# A minibinder against a DinB-like protein

The target is a DinB-like domain-containing protein from Bacteroidota. Its binding site is mostly helical, formed by stretches near both ends of the chain, with a loop at one edge.

Target sequence: MIQQIDRVRKTRQYVLDKIRPLSTEQWNLVPHGFNNNIVWNFAHMIAAQQGICYLRAGETMQIEESFYHLYKPGTKPTQFVGPEEIQVIKSLFFTTLDSLETDLKQSAFAGYQPWTTRYGVEIHNIQETLHFLLYHEGLHAGIITAMKNIVSH

The binder is a helical miniprotein of 89 residues.

Starting sequence: MSEEEEKSDRDYLRATVLKYAAAIFFYEAAGGDSRELEAAMLKELEKALRKAKKRAKRRGRTKKEFREAAEKIYEEAKEELRREIEEER

Co-folded model of the target and the binder:
């Protein structure tokens, strides 16, 4: 479990380092053929991680409810996100992983409720959730990488 | 079809392929090994490619031509990602 969190942390850092040169405008640009942007995908990775780990376990999220509702599954960008807010999102990437790691060590997820992902994959407990988190992180890292290639051109 | 429409369709195909190539690459690089999740990713790639193929059909591309182009773009995307990760700063 802890090794999986460390790998998620390294993946997030790597992706962020590769897109760091992009301007605030590029973070906000919705590329042709897409329904969202780089900043939404970064914030969504945080919101989704909190939802599938904490809400599914009946636990309080480590993010504000207003943040979750802006970026949870099914949402899309509603307004321009400024550079100060982007810095907050970047910080949340790592603080929410640190919190998850701490809470895993304390066995905080005993109340985890089984569910089926939109992909038909059944998730029964927090350990299976962490495996799905690797998939979900990869998907959104891939989306961000695709968007970077379009907007940095 | 105009040059801008053709460029837009090519960009869409490339973005589609790159998205799923990167998703699979990052999943595997992070130690992901679930065959069920890998199958789910491939199903999503297939669905996205069908959408891209409908866009390309307006230009008269055959199924074979489209598949070969998508496979080539997919392999190029994987190689690009591998190179970027192996290049430490």
């Amino acid at each position: 479990m802890i090794q999986q969190i460390d790998r998620v942390r390294k993946t997030r850092q790597y992706v962020l380092d590769k897109i760091r040169p992009l301007s605030t405008e590029q973070w906000n640009l919705v590329p042709h053929g897409f329904n969202n942007n780089i900043v939404w995908n970064f914030a969504h990775m945080i919101a989704a991680q909190q939802g599938i780990c904490y809400l599914r376990a009946g636990e309080t999220m480590q993010i504000e409810e207003s943040f979750y509702h802006l970026y949870k599954p099914g949402t899309k960008p509603t307004q321009f996100v400024g550079p100060e807010e982007i810095q907050v999102i970047k910080s949340l990437f790592f603080t929410t992983l640190d919190s998850l790691e701490t809470d895993l060590k304390q066995s905080a997820f005993a109340g985890y409720q089984p569910w089926t992902t939109r992909y038909g994959v059944e998730i029964h407990n927090i350990q299976e959730t962490l495996h799905f988190l690797l998939y979900h992180e990869g998907l959104h890292a891939g989306i961000i990488t695709a968007m970077k290639n379009i907007v940095s051109h | 079809m105009s040059e801008e429409e053709e460029k837009s369709d090519r960009d869409y195909l490339r973005a589609t392929v790159l998205k799923y190539a990167a998703a699979i690459f990052f999943y595997e690089a992070a130690g992901g090994d679930s065959r069920e999740l890998e199958a789910a990713m491939l199903k999503e790639l297939e669905k996205a490619l069908r959408k891209a193929k409908k866009r390309a059909k307006r230009r008269g591309r055959t199924k074979k031509e489209f598949r070969e182009a998508a496979e080539k773009i997919y392999e190029e995307a994987k190689e690009e990602l591998r190179r970027e990760i192996e290049e430490e700063r």

Binder helix 1 makes most of the initial contacts, from A15 against target F34 to Y27 against target L134 and Y135. Helix 2 contributes L37, M41 and E44. All structures and outcomes described here are computed predictions, and none is a laboratory measurement. Each round edits the current lead, the best design so far, and is compared with it.

## The helical face around target Y135 and G138

Round 1 tries M41W in binder helix 2, which comes out behind in the prediction. The methionine lies against target Y135, whereas the tryptophan variant cannot be placed reliably on the target. A large, rigid ring may not fit where a flexible chain does.

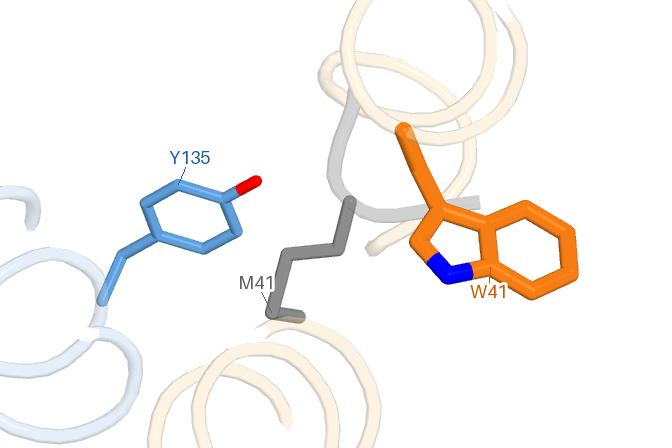
M41W beside target Y135, with the old side chain in gray, the new one in orange and the target in blue. Each close-up shows one of several predicted models, with close polar atoms joined by dashes; some don't hold up in repeat predictions, and the text doesn't count them.

Round 2 makes A22E in helix 1, and the prediction puts it behind. The alanine only grazes target G138 and G142, and with glutamate no dependable binding arrangement emerges. Glycines leave the target's backbone exposed, probably offering a closely approaching carboxylate little room and no compensating charge.

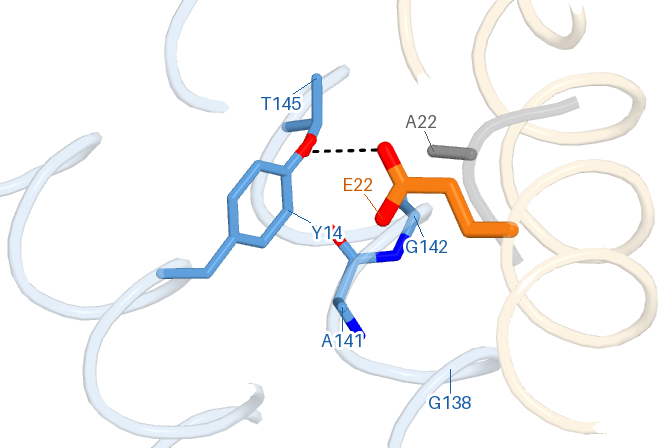
A22E with target Y14, G138, A141, G142 and T145.

In round 3, A30M in helix 1 comes out ahead. Alanine scarcely reaches target R7 and L134, while methionine settles against both and also meets V8, T11 and E137. Its long, nonpolar chain appears to fill vacant space between the target's helices. Elsewhere, binder A22 gains contact with target T145, and binder L37 loses target V121. A30M is carried forward in the current lead.

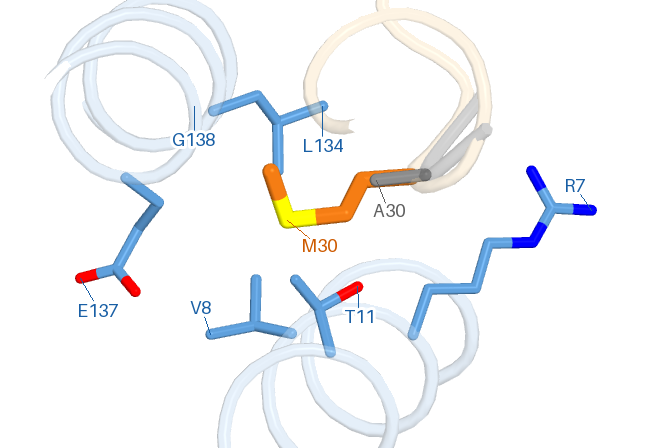
A30M among target R7, V8, T11, L134, E137 and G138.

## Around target Y14, K18 and Y119

Round 4 combines F26W in helix 1, M41I in helix 2 and E88I in the binder's tail, and falls behind in the prediction. Binder W26 keeps target T11 and Y14 but exchanges V15 and A141 for G138, while binder I41 still meets target Y135. E88I trades a salt bridge to target K18 for packing against target K10 and Y14.

The whole binder shifts, gaining contacts with target I150, L139 and Y135 and losing others with N149, T145 and V8. The bulkier tryptophan could be responsible, but this round cannot separate the edits.

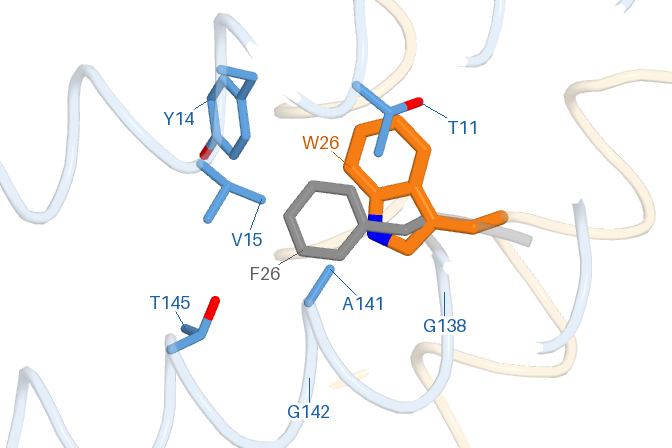
F26W with target T11, Y14, V15, G138 and A141.

Round 5 tests A40S in helix 2, which lands far behind. The alanine lightly brushes target Y119 and Y135, and the serine variant has no convincing modelled placement. A hydroxyl may be costly to bury beside these rings, and serine favors helices less, but such faint contacts do not explain so large a setback.

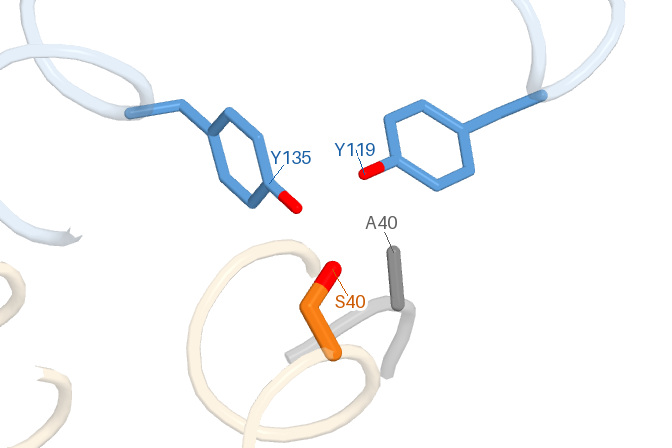
A40S near target Y119 and Y135, with the variant laid onto the earlier design's pose.

Round 6, E84Q in helix 3, comes out level with the current lead. Glutamate makes a hydrogen bond to target Y14 and a salt bridge with target K18, while neutral glutamine only skims them. These polar links seem to add little, perhaps because water competes for them.

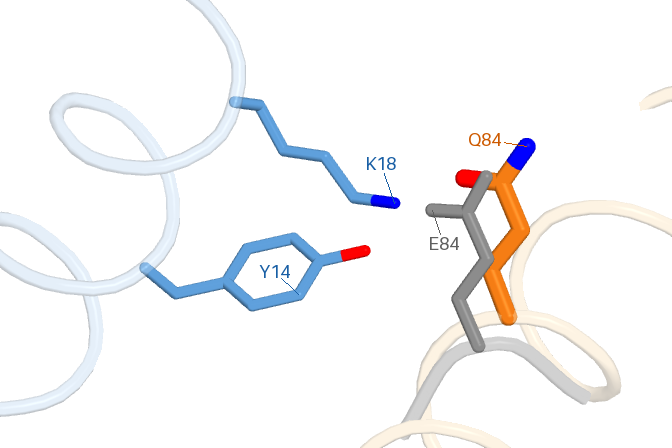
E84Q beside target Y14 and K18.

## Along target F132 to I150 and its neighbors

Round 7 brings K19M to helix 1, and the prediction is essentially unchanged. Either side chain rests on target G142 and I143, and binder Y12 picks up target G33. Lysine probably contributes through its hydrocarbon stem, which methionine can mimic. The current lead keeps lysine.

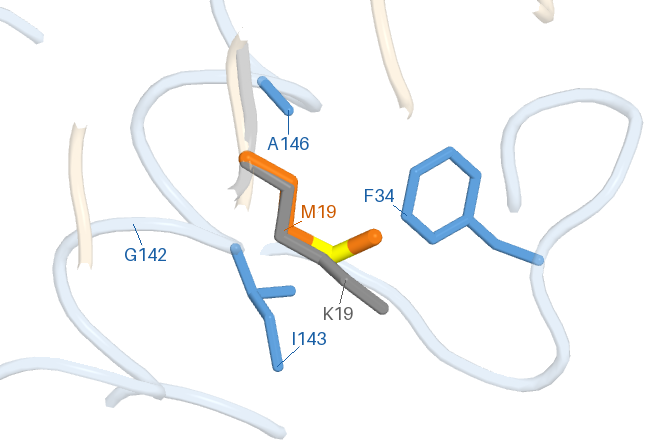
K19M with target F34, G142, I143 and A146.

With F26S, round 8 comes out far behind. The phenylalanine ring spans target T11, Y14, V15 and A141, and with serine the binder finds no reliable position. A small polar group presumably leaves this largely nonpolar patch unfilled.

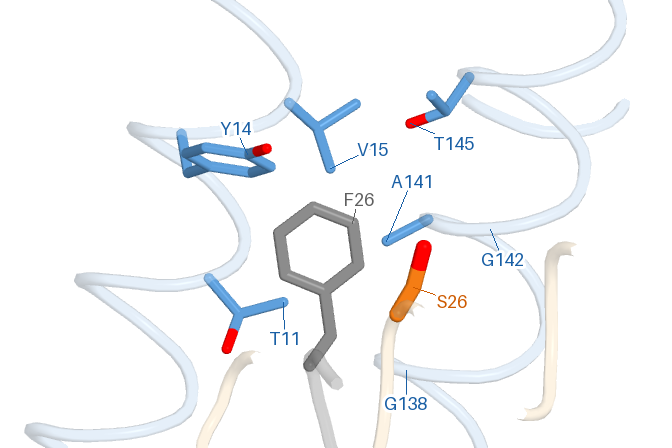
F26S facing target T11, Y14, V15 and A141.

Round 9 makes L37Q in helix 2 and roughly ties in the prediction. Leucine touches target F132 and Y135. Glutamine retains only Y135, which binder A40 now also lies against. The F132 contact therefore looks dispensable, though the edit is not kept.

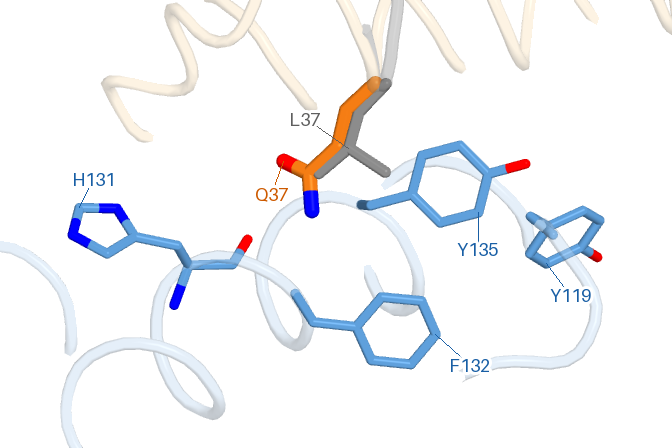
L37Q near target Y119, H131, F132 and Y135.

In round 10, Y20K in helix 1 puts the design far behind. In the current lead the tyrosine makes only glancing contact with target L139, yet lysine leaves the binder's placement uncertain. The contacts do not account for this, although the ring might support the binder's own fold.

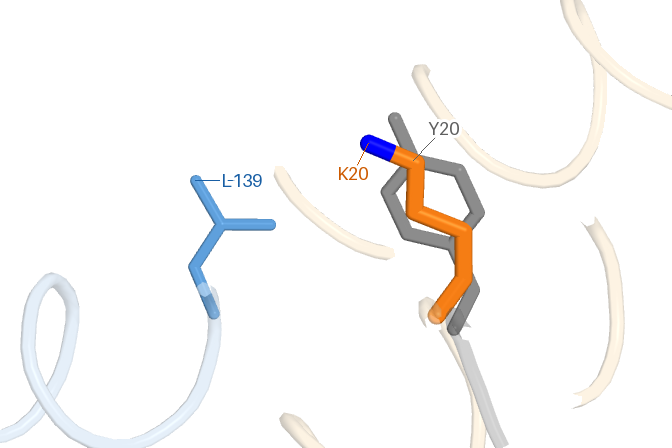
Y20K beside target L139, with the variant laid onto the earlier design's pose.

Round 11 tries A22L, which trails by a wide margin. Alanine sits against target T145, whereas leucine meets target G142. Binder L18 loses target N149 and binder F26 loses target V15, although new contacts form with target I150, L139 and Y119. Since both charged glutamate and nonpolar leucine fall behind here, size is the likely shared problem.

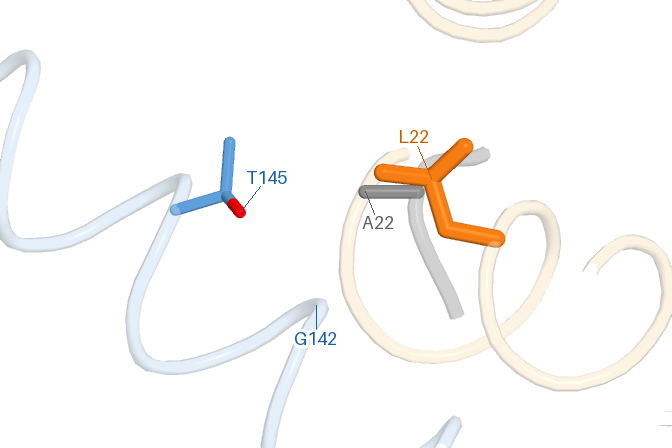
A22L with target G142 and T145.

Round 12 introduces A23P, and it comes out far behind in the prediction. The alanine nestles against target L139, while the proline variant yields no trustworthy complex. Proline lacks the backbone amide hydrogen used in helical hydrogen bonding, so it probably distorts helix 1 in the middle of the interface.

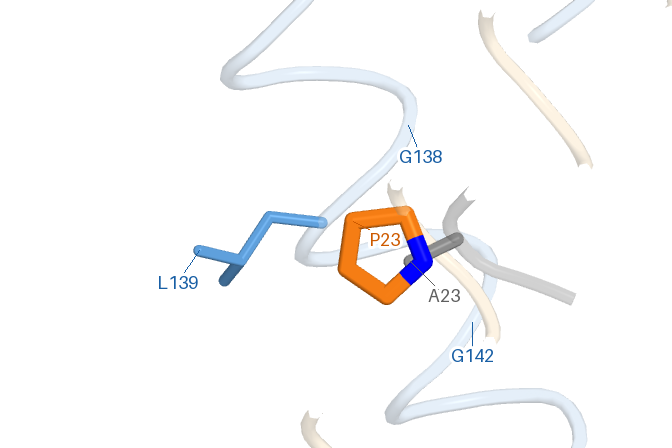
A23P opposite target G138, L139 and G142.

## Near the target's F34 loop

Round 13 joins A15Y and L18S in helix 1 with M41V in helix 2, and the combination comes out behind. Binder Y15 keeps target F34 but swaps I150 for A146. L18S gives up the leucine's hold on target T145, A146 and N149, leaving no lasting contact, while binder V41 stays against target Y135.

Helix 2 gains contacts with target V121 and Y119, but binder A22 loses target T145 and binder F26 loses target V15. Losing the leucine's packing is a plausible cause, though no variant isolates it.

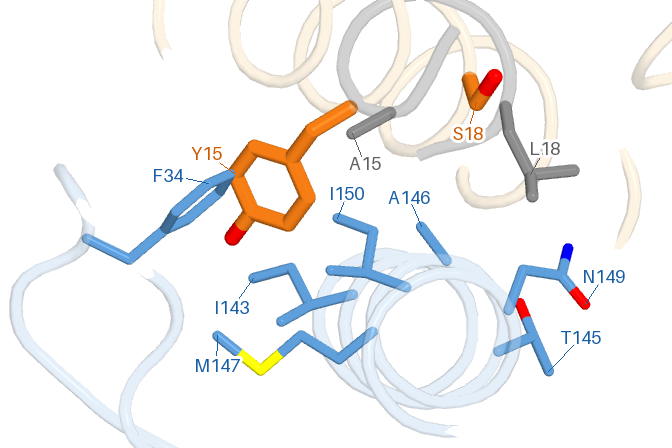
A15Y and L18S with target F34, T145, A146, N149 and I150.

## The patch around target Y14

Round 14 places I85T in helix 3, and the prediction moves it ahead. Isoleucine and threonine both lie against target Y14, so the contacts leave the gain unexplained. A smaller, more polar side chain may suit a partly exposed position. I85T joins A30M in the current lead.

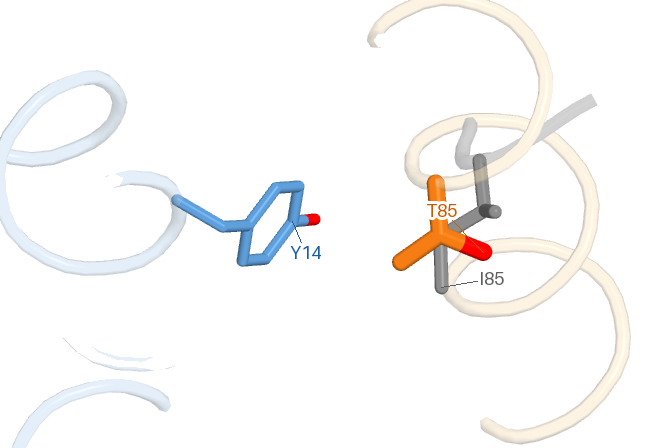
I85T beside target Y14.

Round 15 combines F25Y and F26Y in helix 1 with I73A in helix 3, and comes out ahead. Binder positions 25 and 73 make no sustained target contact before or after. Binder Y26 covers target T11, Y14, V15 and A141 just as phenylalanine does.

Elsewhere, binder Y12 gains target G33 and binder T85 leaves target Y14. Binder E84 replaces its earlier hydrogen bond to target Y14 with backbone hydrogen bonds to target Y14 and K18. The edits may adjust how the binder's helices sit together, but none can be credited alone. All three are kept.

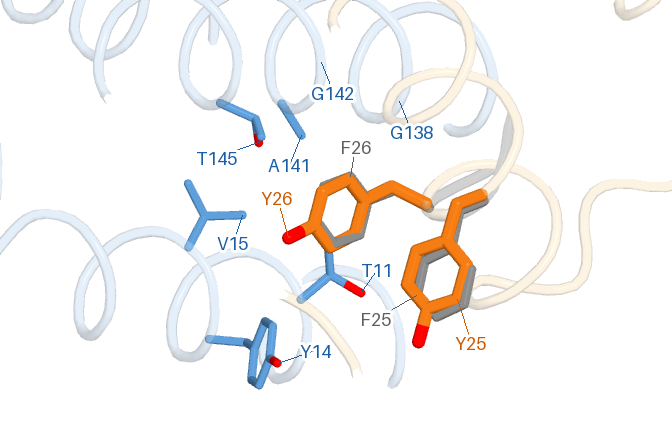
F26Y and F25Y with target T11, Y14, V15 and A141.

## The whole interface

The best design overall carries F25Y, F26Y, A30M, I73A and I85T. It comes out far ahead of the start in the prediction, and its interface is modelled with confidence.

Final sequence: MSEEEEKSDRDYLRATVLKYAAAIYYYEAMGGDSRELEAAMLKELEKALRKAKKRAKRRGRTKKEFREAAEKAYEEAKEELRRETEEER

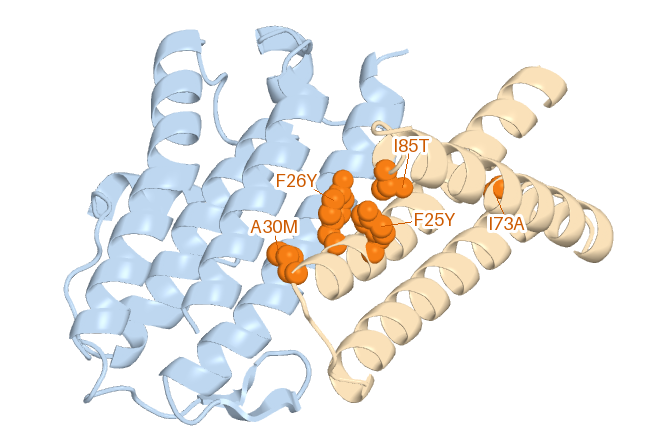
The final complex, with the target in pale blue, the binder in pale orange and side chains that differ from the start as orange spheres.

The predictions favor a binder whose first helix matches side-chain size to the target's surface. Position 26 suits phenylalanine or tyrosine against target T11, Y14, V15 and A141, and position 30 suits methionine reaching toward target V8 and L134. Alanine suits binder positions 22 and 23, where the helix passes the target's glycines. Binder A15, L18 and Y27 extend this packing, and binder M41 adds a flexible contact with target Y135. Binder positions 19, 37 and 84 tolerate the changes tried, and threonine is preferred to isoleucine at 85.

The predictions disfavor bulk at binder position 22, proline at 23, serine at 26 or 40, lysine at 20 and tryptophan at 41. Even lightly contacting residues, such as binder Y20 and A40, are best changed with caution.